# Nanobody design against a tetratricopeptide repeat protein

The target is a tetratricopeptide repeat protein from the Bacteroidota/Chlorobiota group.

Target sequence: MQNTRLEQLKQYLLNEPDDSFLKYAIATEYIKLDQLDEALNYFTELVTTDENYVGTYYHLGKLYEKLSKKDDAEATYKKGLMIARKAGKMHAAAELQQALNSVLGLDYEDD

Starting nanobody (VHH), numbered sequentially rather than by an antibody scheme: QVQLVESGGGLVQAGDSLRLSCAASGLTFSNSAMGWFRQAPGREREFVASISDDGTTSYGTDSVKGRFAISRDNAKNTMYLQMNSLKPEDTAVYYCAAIIQSPGFIPDLYWGQGTQVTVSS

Predicted starting complex, target first:
């Protein structure tokens, strides 16, 4: 099995079950393993307990798109965009804006 | 490629302070969440602290929360761990870790090589 990193991260989380960094790390390992429902569980818990964890919103939105849940993806990107702008994270905000435009069908090449 | 390099470890006495640094390269640091872990001899690696890209912090145990402070300097691509009131139980190899969330990278967790902290009684 090529998921030894995942098992280590889960052991760390047992010692600090509410840590946002560990939840994020576990969710990204599940994405790499294509276990999307497990990744969704960790990301949705993360935004519930730590809504200011800006890095979550991009990947959660992309996960919703993979699951054909475009309305949830749009809502996720909009929330993440608001949080990123409030925090002054302009690079993250730009990435979220692009993702939002794409899911809304507003994605045009610059001419 | 992604590189995380810890420094600032050493031998100190109980009650002393020590500041660890983690210099990062090969990633967009301002968009990365960072963390510190430690591993004492014969024990499992444990979570110490994390800091999000927006500066929100989390700590692994109550004794760490009162004594350790994690911070970041995005201009220097560096994360820090200020360790105060050190105890022999803090003796460990300290590792930094990073989560990369940029669209140009596969979501992943990256580790440094570690720096030794030894606290004598």
């Amino acid at each position: 099995m090529q998921n030894t990193r995942l098992e280590q991260l889960k052991q760390y989380l047992l010692n600090e079950p509410d840590d946002s960094f560990l939840k994020y790390a576990i969710a990204t390992e599940y994405i790499k393993l294509d276990q999307l429902d497990e990744a969704l569980n960790y990301f949705t818990e993360l935004v519930t307990t730590d809504e200011n964890y800006v890095g979550t919103y991009y990947h959660l939105g992309k996960l919703y798109e993979k699951l054909s849940k475009k309305d949830d993806a749009e809502a996720t990107y909009k929330k993440g965009l608001m949080i990123a702008r409030k925090a002054g994270k302009m690079h993250a905000a730009a990435e979220l804006q692009q993702a939002l435009n794409s899911v809304l069908g507003l994605d045009y090449e610059d001419d | 490629q992604v590189q995380l390099v810890e420094s600032g470890g050493g031998l100190v006495q109980a009650g002393d302070s020590l500041r660890l640094s983690c210099a990062a390269s090969g990633l967009t640091f301002s968009n990365s969440a960072m963390g510190w872990f430690r591993q004492a001899p014969g024990r499992e690696r444990e979570f110490v602290a994390s800091i999000s890209d927006d500066g929100t912090t989390s700590y692994g145990t109550d004794s760490v929360k009162g004594r350790f402070a994690i911070s970041r300097d995005n201009a220097k691509n560096t994360m820090y761990l200020q360790m105060n009131s050190l105890k022999p139980e803090d003796t460990a190899v300290y590792y930094c870790a990073a989560i990369i969330q940029s669209p140009g990278f596969i979501p992943d967790l990256y580790w440094g090589q570690g720096t030794q902290v030894t606290v004598s009684s």

However plausible, the structures and binding effects below are computed predictions, not measurements.

## 1. M34S

If you make M34S in the binder's CDR1, predicted binding stays about where it is. The change swaps a long hydrophobic side chain for a small polar one. Neither version settles convincingly on the target, so contacts cannot explain the tie. The starting design remains the current lead.

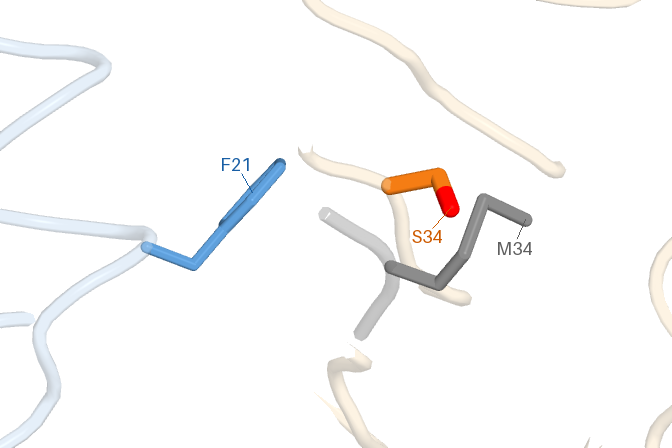
M34S near target F21, with the old side chain in gray, the new one in orange and target residues in blue. Here and below, any dashes link polar atoms that lie close in one sampled model; the text follows the consensus of the predictions, so the two can differ.

## 2. P107E

The predicted effect of P107E, in CDR3, is unfavorable for binding. Glutamate adds a negative charge and removes the ring that restrains the backbone. A looser loop could be the cost, though neither design is placed reliably enough to tell. Proline stays.

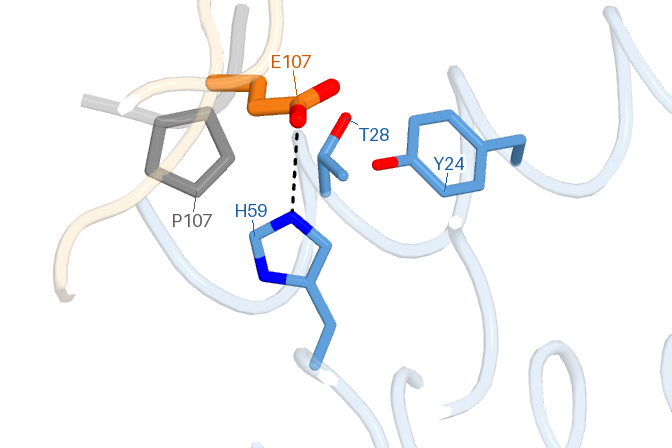
P107E with target Y24, T28 and H59.

## 3. G35D

Against the current lead, G35D in CDR1 likely loses on predicted binding. There are no dependable contacts before or after. Aspartate puts bulk and charge where glycine has no side chain, so it may simply lack room. The change is dropped.

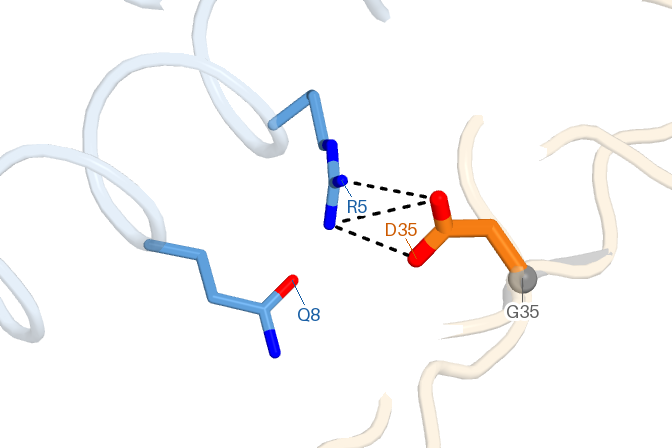
G35D near target R5 and Q8, with the old binder laid onto the new pose.

## 4. Q101M

Computed for Q101M: essentially unaltered binding to the target. This CDR3 change trades a polar amide for a flexible, nonpolar side chain of similar length. The binder's placement stays uncertain, and the current lead keeps glutamine.

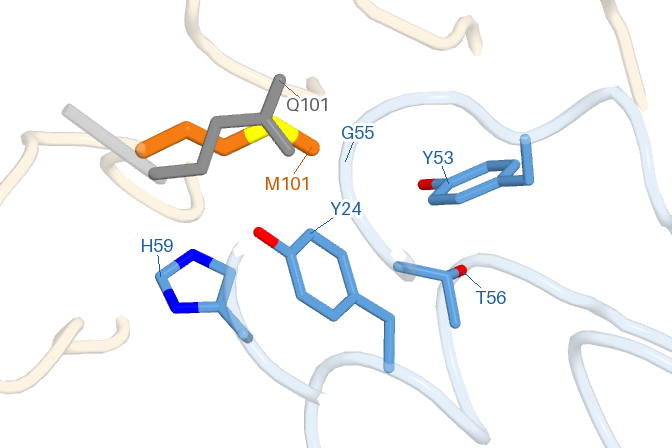
Q101M with target Y24, Y53, G55 and H59.

## 5. P107Q

Modelled binding after P107Q is worse than that of the current lead. Glutamine is neutral yet loses as glutamate does, which suggests that negative charge alone is not the problem at this CDR3 position. No trustworthy contacts are available to check this, and proline is retained.

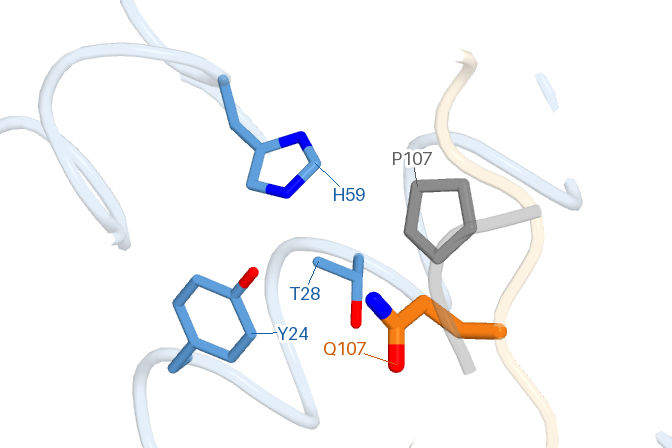
P107Q with target Y24, T28 and H59.

## 6. A97I

Predicted affinity for the A97I variant stays about the same. A larger, branched hydrophobic side chain at the base of CDR3 leaves the binder without a well-defined position on the target, as before. The change is not carried forward.

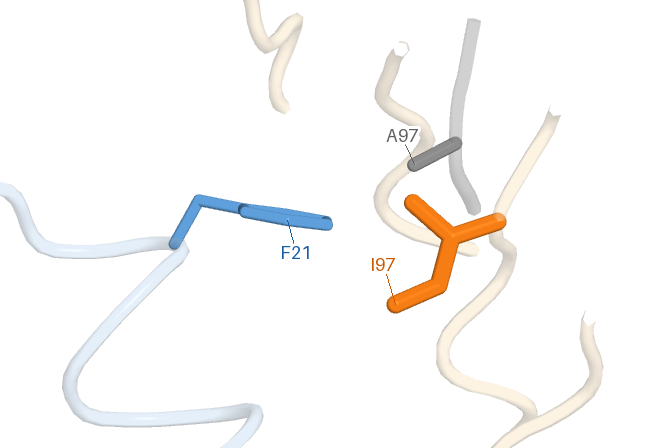
A97I with target F21.

## 7. P107R

If you make P107R in CDR3, binding is expected to go down. Acidic, neutral and basic replacements have now all lost to proline. With the complex still unresolved, the simplest inference is that its rigidity or compact nonpolar shape matters. The starting design is still the current lead.

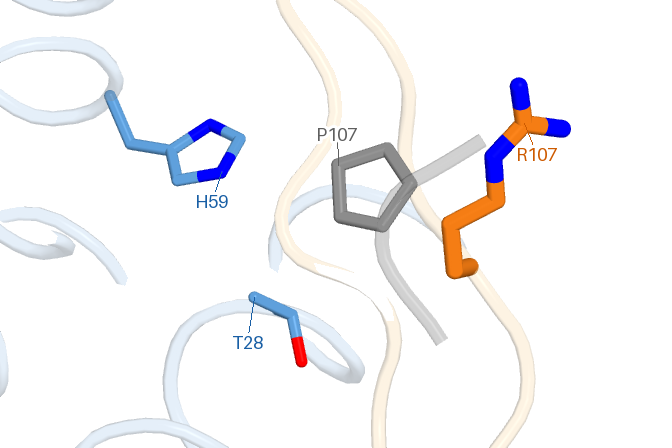
P107R with target T28 and H59.

## 8. Q101E

For Q101E, the computed effect on binding is unfavorable. Glutamate has nearly the shape of glutamine, and uncharged methionine is tolerated here, so the negative charge is the likely liability in this part of CDR3. The models are too uncertain to identify a target partner, and the change is discarded.

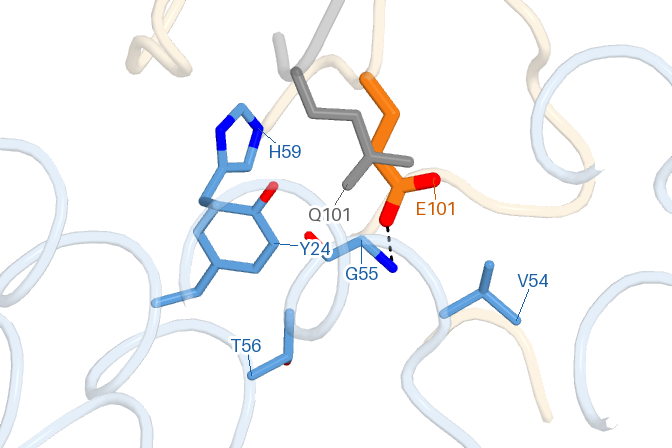
Q101E with target Y24, V54, G55 and H59.

## 9. D53E

Against the current lead, D53E in CDR2 likely ties on predicted binding. The side chain grows by a methylene and keeps its charge. This conservative change leaves the docking as ambiguous as before and is not kept.

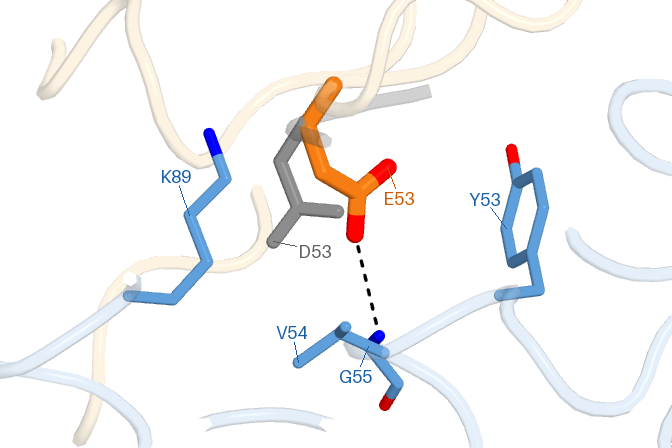
D53E with target Y53, V54, G55 and K89.

## 10. A33L

Computed for A33L: tighter binding to the target. With alanine at this CDR1 position, the binder has no clear placement. With leucine it takes up a defined one, in which binder L33 rests against target F21, Y24 and Y53.

These aromatic residues offer a broad nonpolar surface. Leucine plausibly reaches and covers it where alanine's methyl group falls short, giving the binder an anchor. The A33L design becomes the current lead.

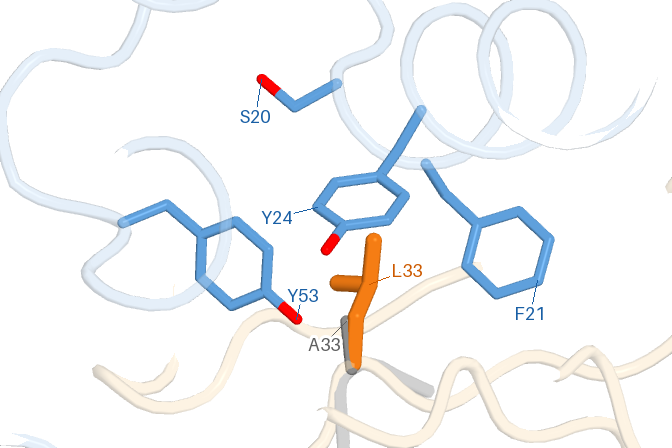
A33L with target S20, F21, Y24 and Y53.

## 11. D53W

Predicted binding after D53W is better than that of the current lead. In CDR2, the binder's aspartate lies against target Y53. Tryptophan keeps that contact, extends to target N52 and forms a hydrogen bond with target D50. Elsewhere, the backbone of binder G104 gains a hydrogen bond to target H59.

The indole ring brings a wide packing surface and an NH donor, which probably suit a site beside an acidic residue better than a carboxylate does. That fits the tie for D53E, although that step predates L33. The current lead now carries A33L and D53W.

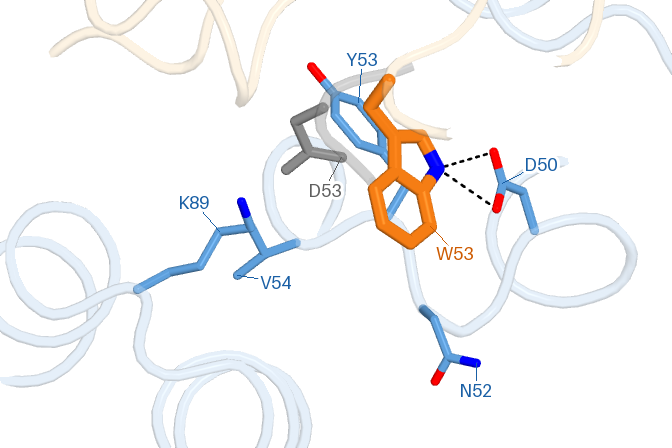
D53W with target D50, N52, Y53 and K89.

## 12. S58P

Predicted affinity for the S58P variant is roughly unchanged. Binder S58, in CDR2, touches target E16 and hydrogen-bonds to target D19, whereas proline has no hydroxyl and makes no lasting contact.

Other contacts shift too. Binder F47 meets target F21, and binder Y59 lies against target D18 and hydrogen-bonds to its backbone. Binder D54 also moves away from the like charge of target D50. In exchange, binder W53 loses target N52 and binder A97 loses target F21. The gains and losses may cancel, and serine stays.

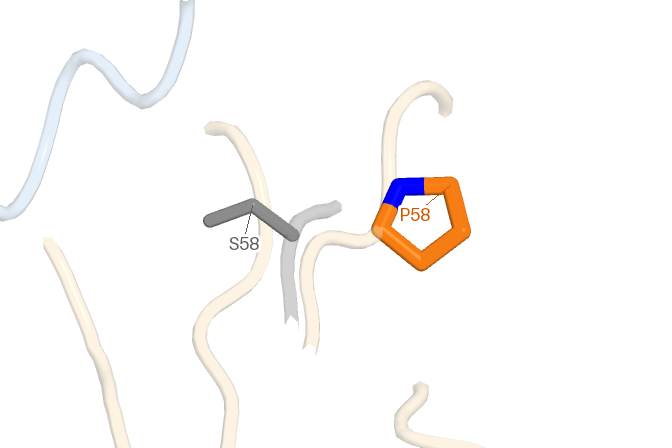
S58P, with the old binder laid onto the new pose and no target residue close enough to draw.

## 13. G35Q

If you make G35Q, predicted binding falls steeply. Binder G35, in CDR1, only grazes target F21, and with glutamine there the binder no longer has a defined placement at all.

Together with G35D, this suggests that the position lacks room for a larger polar side chain, charged or not. A residue that makes little contact can still matter for the space it leaves. Glycine is kept.

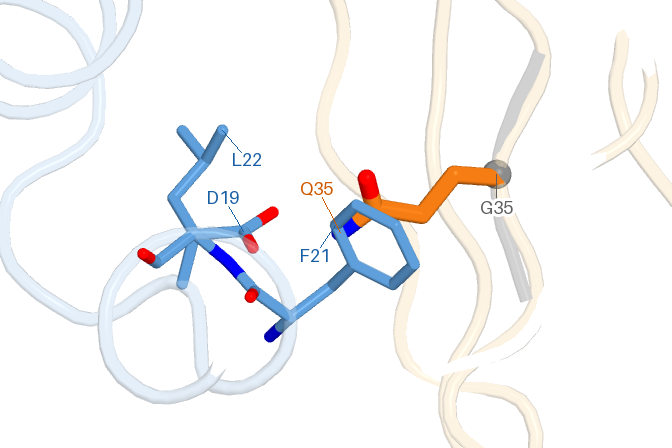
G35Q near target D19, F21 and L22, with the variant laid onto the earlier design's pose.

## 14. P107V

The modelled effect of P107V on binding is strongly unfavorable. Binder P107 nestles among target Y24, T28, I31 and H59, while valine reaches only T28. Outside CDR3, binder W53 loses its hydrogen bond to target D50, binder N31 parts from target K89, and binder S58 from target E16.

A new salt bridge from binder D108 to target K32 and contact between binder L109 and target F21 do not make up for this. Valine is small and nonpolar, so hydrophobicity alone seems insufficient. Every replacement tried points to the proline ring's fit or its hold on the loop, and the current lead keeps it.

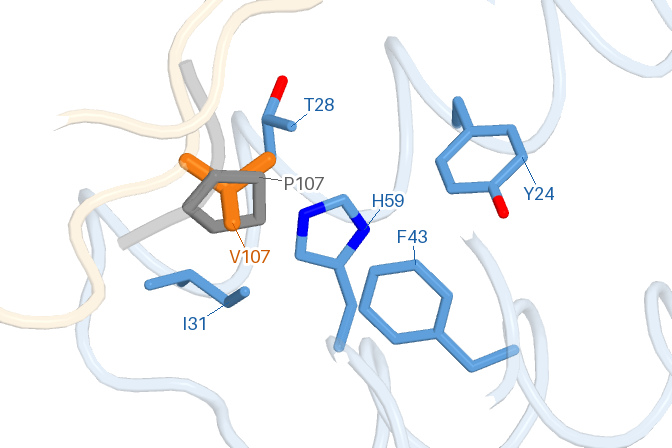
P107V with target Y24, T28, I31 and H59.

## 15. Q101L

Against the current lead, Q101L likely wins on predicted binding. The CDR3 glutamine touches target Y58 and hydrogen-bonds to target E95. Leucine instead sits among target Y24, Y53, G55 and H59, and its backbone hydrogen-bonds to that histidine. Elsewhere, binder F37 moves from target L9 to Y12, and binder F47 and S58 settle against target D19. Binder S58 gives up target E16, and binder L33 gives up target S20.

Leucine probably extends the nonpolar cluster around binder L33, which touches the same tyrosines. This would fit the loss with glutamate. Methionine's tie may reflect its different shape or the absence of L33 and W53 at that step. Q101L joins the current lead.

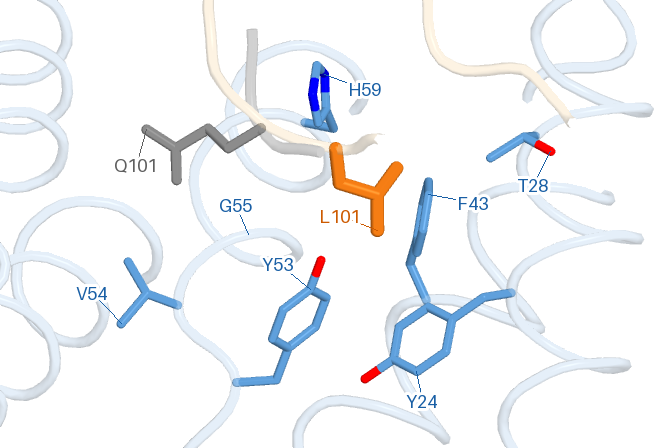
Q101L with target Y24, Y53, G55 and H59.

## 16. P103M

Computed for P103M: weaker binding to the target. Proline and methionine at this CDR3 position both lie against target Y58 and E95, and the only contact lost is between binder F47 and target D19. The contacts explain little here, though a more flexible loop could be responsible. Proline stays.

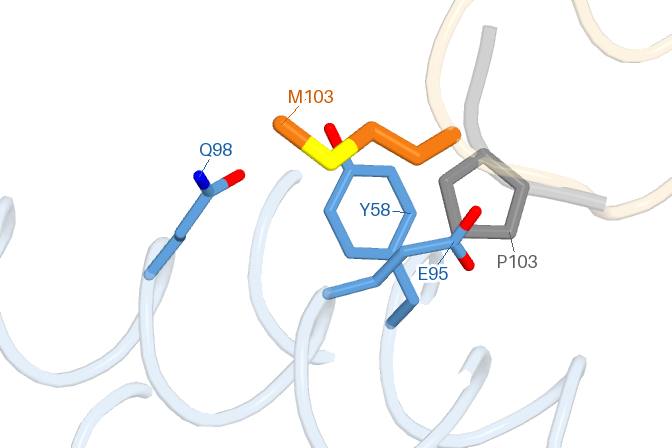
P103M with target Y58, E95 and Q98.

## The final design

The best design carries A33L, D53W and Q101L. It is predicted to bind far better than the starting nanobody, and its interface is modelled with confidence.

Final sequence: QVQLVESGGGLVQAGDSLRLSCAASGLTFSNSLMGWFRQAPGREREFVASISWDGTTSYGTDSVKGRFAISRDNAKNTMYLQMNSLKPEDTAVYYCAAIILSPGFIPDLYWGQGTQVTVSS

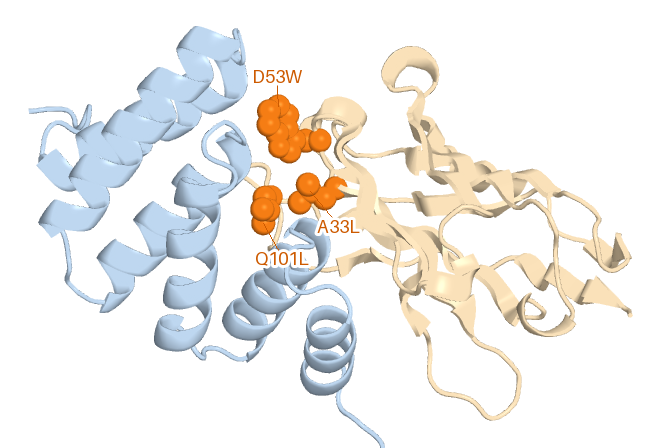
The final complex, with the target in pale blue, the binder in pale orange and the side chains changed by A33L, D53W and Q101L as orange spheres.

## What this target wants from a binder

The predictions favor nonpolar cover for the target's aromatic patch of F21, Y24 and Y53. Leucines at binder positions 33 and 101 supply it, alongside binder I99 and L109. At binder position 53 they favor tryptophan, a large aromatic residue that can also donate a hydrogen bond to target D50. In CDR3, proline is preferred at 107, against target T28, I31 and H59, and at 103, against target Y58 and E95.

Other contacts surround this core in the model. Binder framework residues F37 and F47 meet target Y12, and binder S50 and S58 hydrogen-bond to target D19. Salt bridges join binder K65 to target E16, and binder D108 to target R5 and K32. Of these binder positions only 58 is varied, with little predicted effect, so the importance of the rest is untested.

The predictions argue against replacing either CDR3 proline, putting a negative charge at binder position 101, or filling the space at binder G35 with a larger polar side chain.